# Fitting a nanobody to a helical face of TfmS

The site on TfmS, a protein from Pseudomonadota, poses a problem of mixed chemistry. Its helices display leucine, valine and isoleucine right beside arginine, lysine, glutamate and aspartate. A binder has to cover hydrocarbon without stranding the neighboring charges away from water.

Target sequence: MAKLKLNPEPTFKADVPVPVPGAGPVKVKFTFKWRKRDEIVDWLESAKDMTDAEIIMDSAIGWELDDEFNAENAERLCNTYTGAGREFVNTYLDELRGVRTKN

Starting nanobody (VHH): QVQLVESGGGLVRTGGSLRLSCAASGSVSGIFEVKWYRQAPGLQREWIATISLIPGTNYASSVEGRFTGSRENEETVYLYLNNLEPEDTAVYYCEVFLIETFATYWGQGTQVTVSS

Folding the sequences together gives this model.
């Protein structure tokens, strides 16, 4: 898909490499909210006061896990896999800033 | 006026320690993320650490446990290099993402030399 739109889709998908102790990263596909530059700047200021699970619920609308996407399960994800929140944010910011590792 | 000041390199013996810094001057409250890289002669530039407001700090396996990133304030980020080995000899670079400009900047690099 190469055509640029000034009003892009409200979301995009990307894989988050969630660290799993003893097994290495497992990719989990999230559906992220598309944020424009000024929205990213505002989000960065607010996100510093959020927990990892709150950031996920604020910045995504879904994931490709069998479990329902909701606040309880986002908290469970971040508590169970302590690197999940970090990798979620890294992936999100890399995609929004245009840092593309698969090209 | 944003001015980035990279410092802290030098000559040190094996087992020694150094503190590198990346700092913005001029009252910039906007360093969101500092990534540290190093490049030894003849090798490709290697990522070694990321220090950020969110999600936080992480390290390459080659330096984990020996190098520690620390955010002093919104203007200054340190990288503490401990238990240095000759293989750590390289030019160390910081890449700084500033919220205010929504852009990344590179430092000039600071030489770290570890003698036997």
């Amino acid at each position: 898909m190469a055509k640029l739109k000034l009003n892009p889709e409200p979301t995009f998908k990307a894989d988050v490499p969630v660290p799993v102790p003893g097994a290495g990263p497992v990719k989990v596909k999230f559906t992220f909210k598309w944020r424009k530059r000024d929205e990213i700047v505002d989000w960065l200021e607010s996100a510093k006061d959020m927990t990892d699970a709150e950031i996920i619920m604020d910045s995504a609308i879904g994931w490709e896990l069998d479990d329902e996407f909701n606040a309880e399960n986002a908290e469970r994800l971040c508590n169970t896999y302590t690197g999940a929140g970090r990798e979620f944010v890294n992936t999100y910011l890399d995609e929004l800033r245009g840092v593309r590792t698969k090209n | 006026q944003v001015q980035l000041v990279e410092s802290g390199g030098g000559l040190v013996r094996t087992g020694g320690s150094l503190r590198l810094s990346c700092a913005a001057s001029g009252s910039v409250s906007g360093i969101f993320e500092v990534k540290w890289y190093r490049q030894a002669p003849g090798l490709q530039r290697e990522w070694i650490a990321t220090i950020s407001l969110i999600p936080g700090t992480n390290y390459a396996s080659s330096v984990e446990g020996r190098f520690t990133g620390s955010r002093e304030n919104e203007e200054t980020v340190y990288l503490y290099l401990n238990n240095l080995e000759p293989e750590d000899t390289a030019v160390y670079y910081c890449e700084v993402f500033l919220i205010e400009t929504f852009a990344t900047y590179w430092g000039q690099g600071t030489q770290v030399t570890v003698s036997s």

All structures and binding outcomes here come from computation, and none from experiment. Residues are numbered sequentially along each chain, not by an antibody scheme. Substitutions always refer to the binder, and each mutant is built on and compared with the incumbent, the best design so far.

At the start, the binder's CDR1 loop rests Phe32 on target Leu44 and Leu93, while its Glu33 forms a salt bridge with target Arg97. In CDR2, Ile54 meets target Trp43, Ala47 and Val89, and Pro55 meets target Arg86, Val89 and Asn90. In CDR3, Phe97 lies against target Arg97, Thr101 hydrogen-bonds to the backbone-linked site at target Arg37, and Phe102 covers target Arg37 and Ile40.

## Mutant 1

F32L/I54L/F102V is predicted to impair binding. The mutant cannot be placed reliably on the target, so its contacts are unknown. All the new side chains are hydrophobic, which suggests that size and shape also matter: rings disappear at binder positions 32 and 102, and the branch point moves at 54.

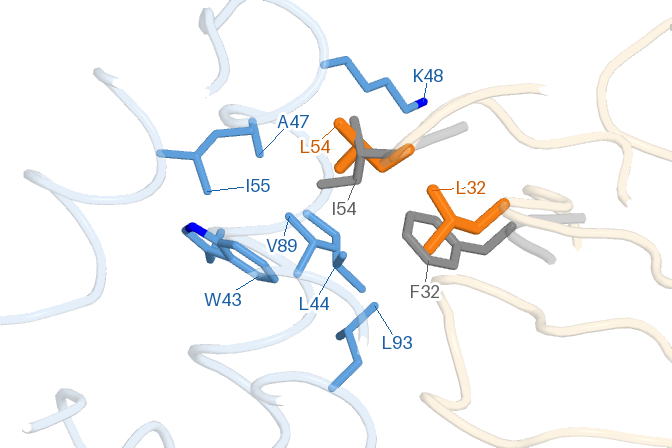
I54L and F32L near target Trp43, Leu44, Ala47 and Leu93, with old side chains in gray, new ones in orange and target residues in blue. Only one of the repeated predictions is pictured each time, with dashes for its possible hydrogen bonds; the discussion ignores those that don't recur across predictions.

## Mutant 2

F32L/F97L also scores below the starting design, with no dependable model of the complex. The binder gives up the rings that lay on the target's Leu44, Leu93 and Arg97. Leucine may cover this surface less fully, though the two substitutions cannot be judged separately.

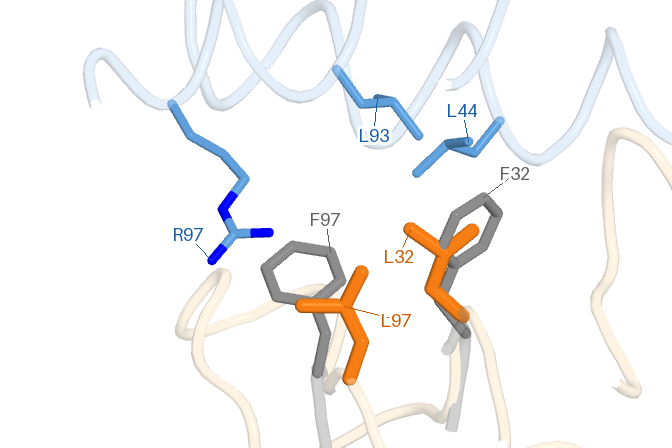
F32L and F97L beside target Leu44, Leu93 and Arg97.

## Mutant 3

With F32R/I54P/P55E, predicted affinity decreases. No convincing binding geometry emerges. Charges replace binder side chains that touched target leucines and Val89, and shifting the proline may reshape CDR2; either could contribute.

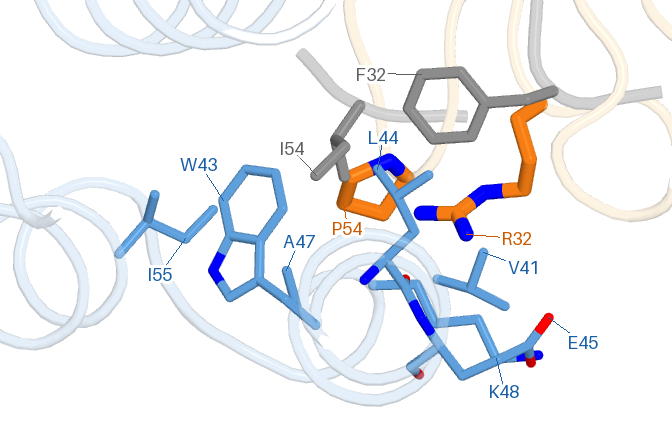
I54P and F32R, laid onto the earlier design's pose, near target Trp43, Leu44 and Ala47.

## Mutant 4

L53S/N58Y/F102L is predicted to improve binding and becomes the incumbent. Binder Ser53 reaches target Lys48, and Tyr58 lies against target Arg86, which the asparagine only grazed. Aromatic rings suit arginine's flat, charged end.

Binder Leu102 keeps the contacts with target Arg37 and Ile40, adds Val41, and makes a backbone hydrogen bond to target Arg97. Binder Ile99 also picks up target Leu44. Together these gains apparently outweigh losing the binder's Glu33 salt bridge and Phe32's contact with target Leu93.

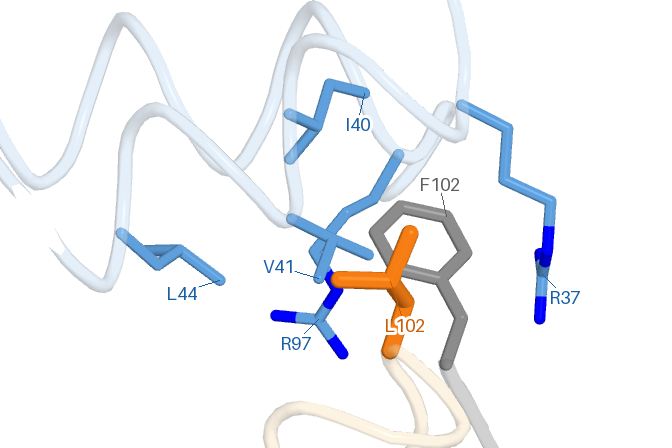
F102L among target Arg37, Ile40, Val41 and Arg97.

## Mutant 5

P55D/I99K/L102V is predicted to be neutral and is not kept. Binder Lys99 forms a salt bridge with target Glu45 but sits near target Lys48, while binder Asp55 approaches the like-charged target Asp52. The shorter Val102 loses target Arg37, Val41 and the backbone hydrogen bond. Gains and costs plausibly cancel.

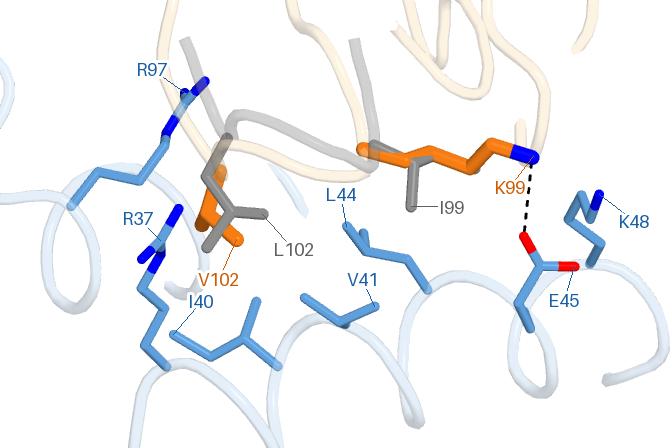
L102V and I99K near target Ile40, Val41, Glu45 and Lys48.

## Mutant 6

The modelled interaction gets weaker with F32E/Y58F/E100T. The binder's placement becomes uncertain. A carboxylate is a poor replacement for the ring on target Leu44, because burying it costs hydration. Binder position 58 also loses its hydroxyl, while Glu100 had little contact to lose.

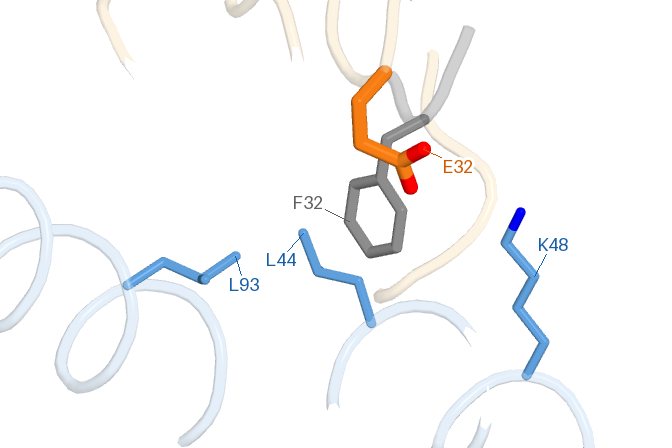
F32E near target Leu44, Lys48 and Leu93.

## Mutant 7

F32K/S53W/P55D is predicted to be strongly deleterious. With no trustworthy complex, we can only infer why. Lysine brings charge to the ring's place on target Leu44, and tryptophan may crowd target Lys48. P55D appeared in the neutral mutant 5, so it is unlikely to explain the drop alone.

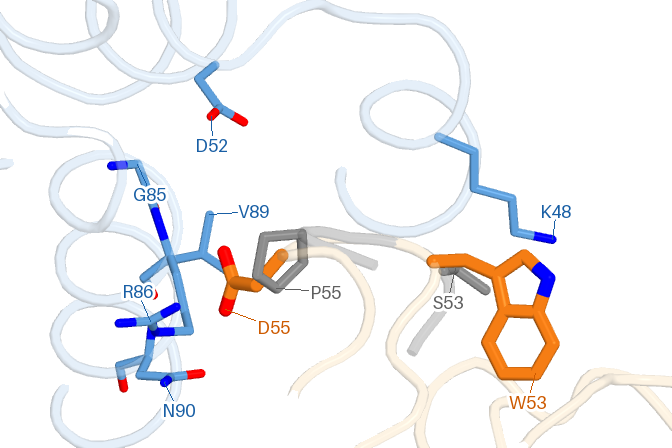
P55D and S53W, laid onto the earlier design's pose, near target Lys48, Asp52 and Arg86.

## Mutant 8

Y58F/F97R scores far below the incumbent. Its docking is unresolved. Binder Phe97 had touched target Leu44 and Arg97, so an arginine there could set positive charge against positive charge. The hydroxyl lost at binder position 58 may also count.

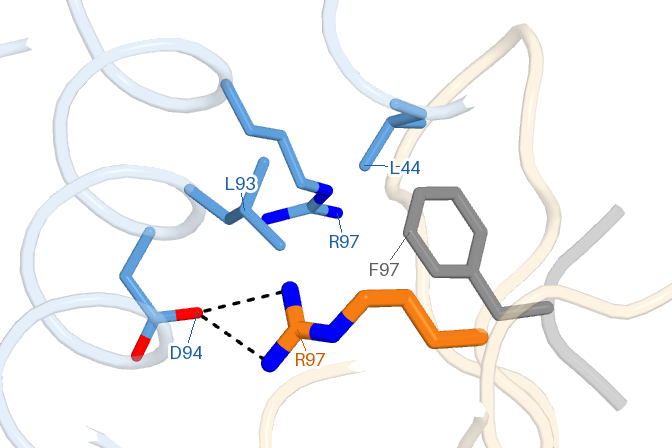
F97R near target Leu44, Leu93, Asp94 and Arg97.

## Mutant 9

F97L/L98A/I99L leaves predicted affinity about the same, and the incumbent stays. Binder Leu97 retains target Arg97 but lets go of Leu44, while binder Leu99 covers target Val41 as well as Leu44. One position may compensate for the other. Binder residue 98 has no lasting target contact in either form.

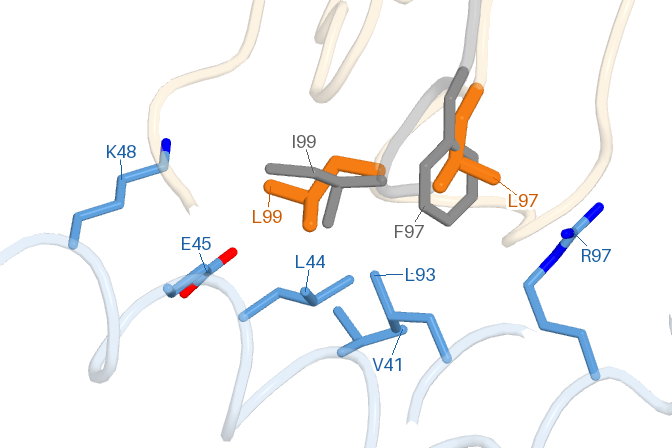
I99L and F97L near target Val41, Leu44 and Arg97.

## Mutant 10

F32Y/P55F is predicted to be beneficial, and both substitutions carry forward. Binder Tyr32 spans target Leu44 and Leu93. Binder Phe55 extends from target Arg86 onto Gly85 and Val89; glycine's lack of a side chain leaves room for a ring to lie close to a helix. Binder Ile99 gains target Val41, although Ile54 loses target Trp43 and Val89. Broader aromatic coverage is a reasonable explanation for the gain.

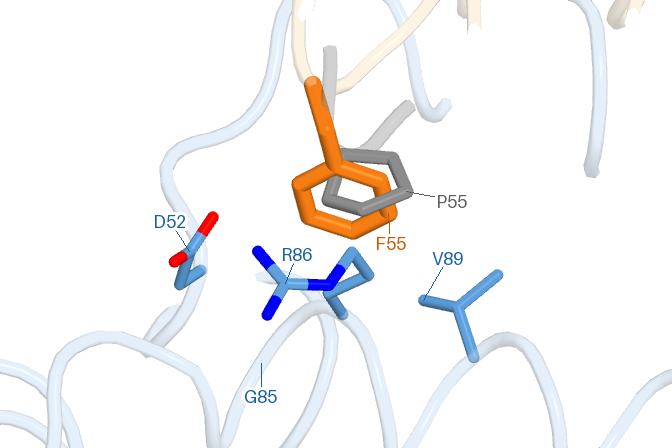
P55F beside target Gly85, Arg86 and Val89.

## Mutant 11

Predicted affinity falls with Y32M/L102I/T104A. Binder Met32 only brushes the target leucines that tyrosine covered. Ile102 preserves the contacts of Leu102, and binder position 104 remains marginal beside target Arg97. The missing ring is therefore the likeliest cause, though it is not tested alone.

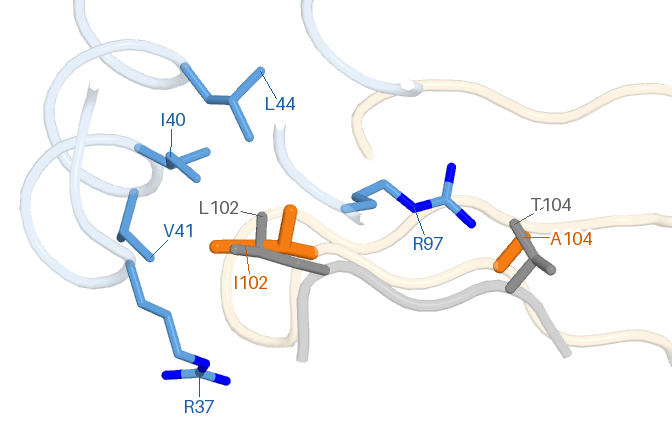
L102I and T104A near target Arg37, Ile40, Val41 and Arg97.

## Mutant 12

F97L/L98A/E100R weakens the modelled interaction. Binder Leu97 no longer reaches target Leu93, Ala98 stays out of contact, and Arg100 merely skims target Arg37 and Val41. The binder also loses Ser53's contact with target Lys48 and Ile99's with target Val41. Unlike in mutant 9, no new packing offsets the smaller side chain at binder position 97.

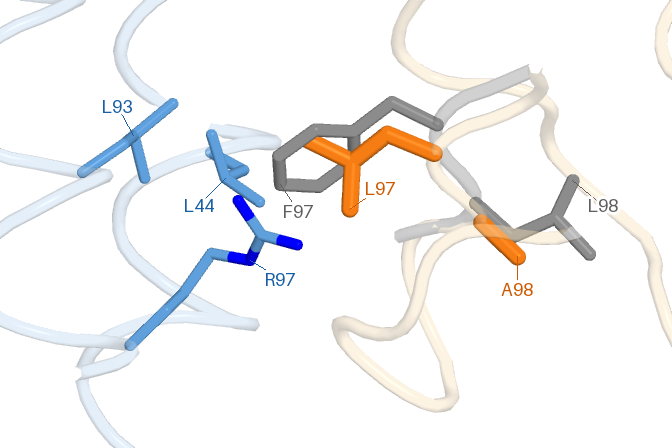
F97L and L98A near target Leu44, Leu93 and Arg97.

## Mutant 13

S53V/F55Y/L102I is predicted to be deleterious. Binder Val53 still touches target Lys48, and Tyr55 keeps its packing while adding hydrogen bonds to target Asp52 and the backbone of Gly85 and Arg86. However, binder Ile102 lacks the backbone bond to target Arg97, and Ile99 leaves target Val41. New hydrogen bonds must replace bonds to water, so they may not repay such losses.

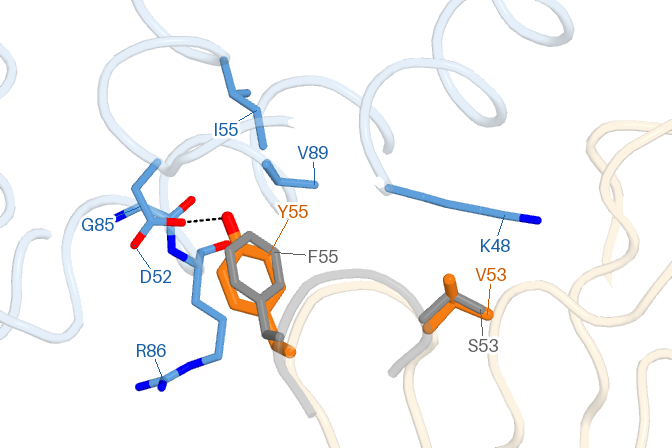
F55Y and S53V near target Lys48, Asp52, Gly85 and Arg86.

## Mutant 14

G30E/I99L/T104D scores above the incumbent and replaces it. Binder Glu30 forms a salt bridge with target Lys48, despite lying near target Glu45. Binder Asp104 forms another with target Arg97, which threonine scarcely reached. Leu99 adds target Glu45 to its packing on Val41 and Leu44.

Meanwhile, binder Tyr32 trades target Leu93 for Lys48 and a hydrogen bond to the Leu44 backbone, and binder Phe97 regains target Leu44. Complementary charges around a nonpolar center probably help, though the credit is shared.

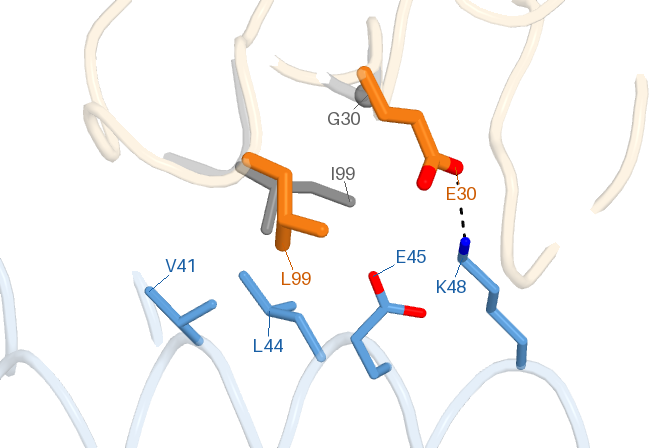
I99L and G30E near target Val41, Leu44, Glu45 and Lys48.

## Mutant 15

K35R/A103P/D104L is predicted to impair binding severely. No credible arrangement of the complex remains. Leucine cannot preserve binder Asp104's salt bridge with target Arg97, and proline may distort CDR3 next to binder Leu102. Binder Lys35 had no persistent target contact, leaving its role unclear.

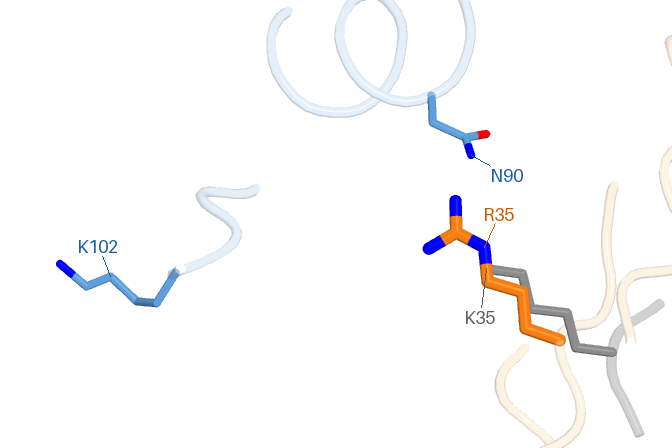
K35R near target Asn90 and Lys102.

## Mutant 16

With Y32R/I54K/F97L, predicted affinity decreases sharply. The new contacts cannot be read with confidence. Positive charges replace binder residues that touched target Leu44 and Ala47, close to target Lys48, so desolvation and repulsion are both plausible costs. The binder also loses its ring on target Leu44, Leu93 and Arg97.

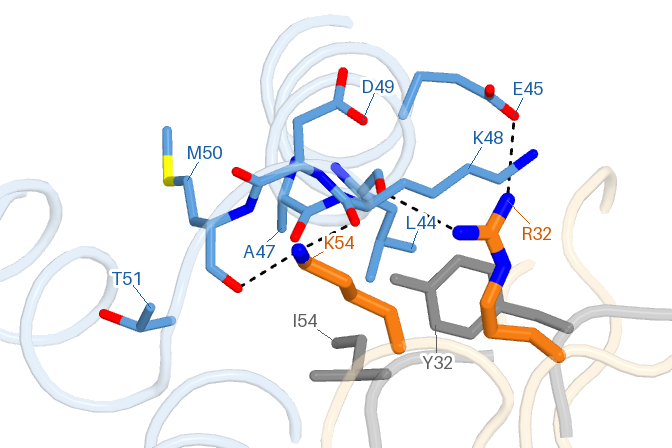
I54K and Y32R near target Leu44, Ala47 and Lys48.

## Mutant 17

The modelled interaction gets much weaker with Y58N/L99A/D104N. Binder Ala99 hardly reaches target Val41 and Leu44. Asn58 exchanges ring packing on target Arg86 for a hydrogen bond, and Asn104 reduces the salt bridge with target Arg97 to a hydrogen bond. Binder Tyr32 also loses its bond to the target backbone. A new salt bridge from binder Glu33 to target Arg86 apparently cannot compensate.

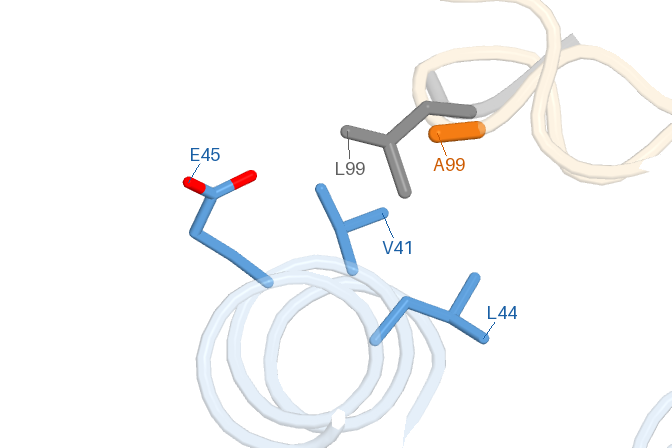
L99A beside target Val41, Leu44 and Glu45.

## Mutant 18

V34A/S52N/E100K is predicted to improve binding and takes over as incumbent. Binder positions 34 and 52 have no sustained target contact before or after. Lys100 only grazes target Arg37 and Val41, losing the backbone hydrogen bond that Glu100 made with Arg37.

Elsewhere, binder Tyr32 returns to target Leu93, giving up Lys48 and its bond to the Leu44 backbone. Binder Ile54 gains target Lys48, and Phe97 leaves target Leu44. These contacts do not clearly explain the improvement.

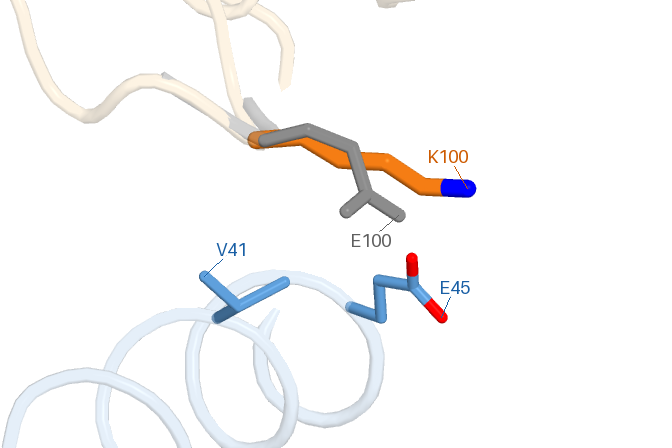
E100K near target Val41 and Glu45.

## Mutant 19

Y32N/Y58K/T101M scores far below the incumbent. The binder finds no well-defined position. Small, polar Asn32 is ill suited to covering target Leu44 and Leu93, and Lys58 would face the like-charged target Arg86. Met101 may also disturb the backbone hydrogen bond to target Arg37.

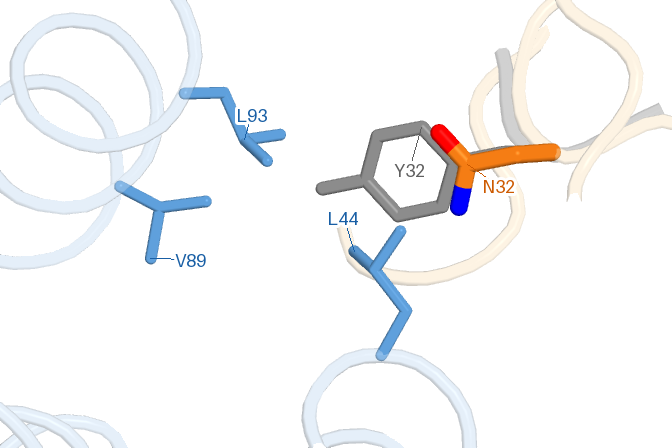
Y32N near target Leu44, Val89 and Leu93.

## What this target wants

The best design is mutant 18, which accumulates the substitutions of mutants 4, 10, 14 and 18. It scores far above the start, with moderate confidence in its predicted interface.

Final sequence: QVQLVESGGGLVRTGGSLRLSCAASGSVSEIYEAKWYRQAPGLQREWIATINSIFGTYYASSVEGRFTGSRENEETVYLYLNNLEPEDTAVYYCEVFLLKTLADYWGQGTQVTVSS

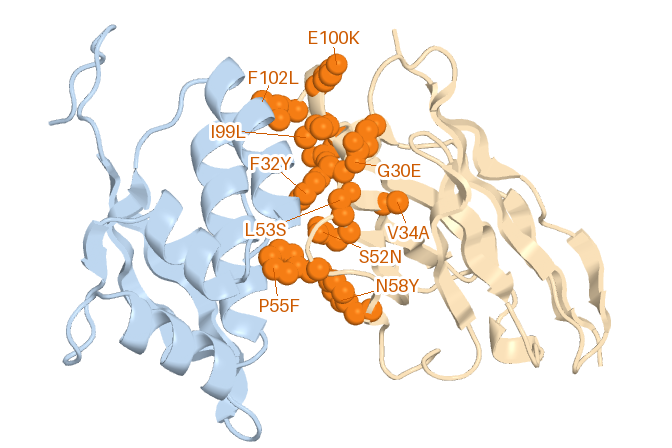
The final complex, with the target in pale blue, the binder in pale orange and side chains that differ from the start as orange spheres.

The predictions favor aromatic binder residues at several points: Tyr32 over target Leu44 and Leu93, Phe55 over target Gly85, Arg86 and Val89, and Tyr58 against target Arg86. Phe97 covers target Leu93 and Arg97, although one mutant tolerates leucine there. Aliphatic side chains fill in, with Ile54 on target Ala47 and Lys48, Leu99 on target Leu44 and Glu45, and Leu102 on target Arg37, Ile40 and Val41.

Around this packing, the predictions favor acidic binder residues, Glu30 facing target Lys48 and Asp104 facing target Arg97. Backbone hydrogen bonds link binder Thr101 to target Arg37 and binder Leu102 to target Arg97.

They disfavor nonaromatic residues at binder position 32, positive charges at 54, 58 or 97, and giving up packing for extra hydrogen bonds. Because every mutant combines substitutions, these preferences remain inferences from the pattern as a whole.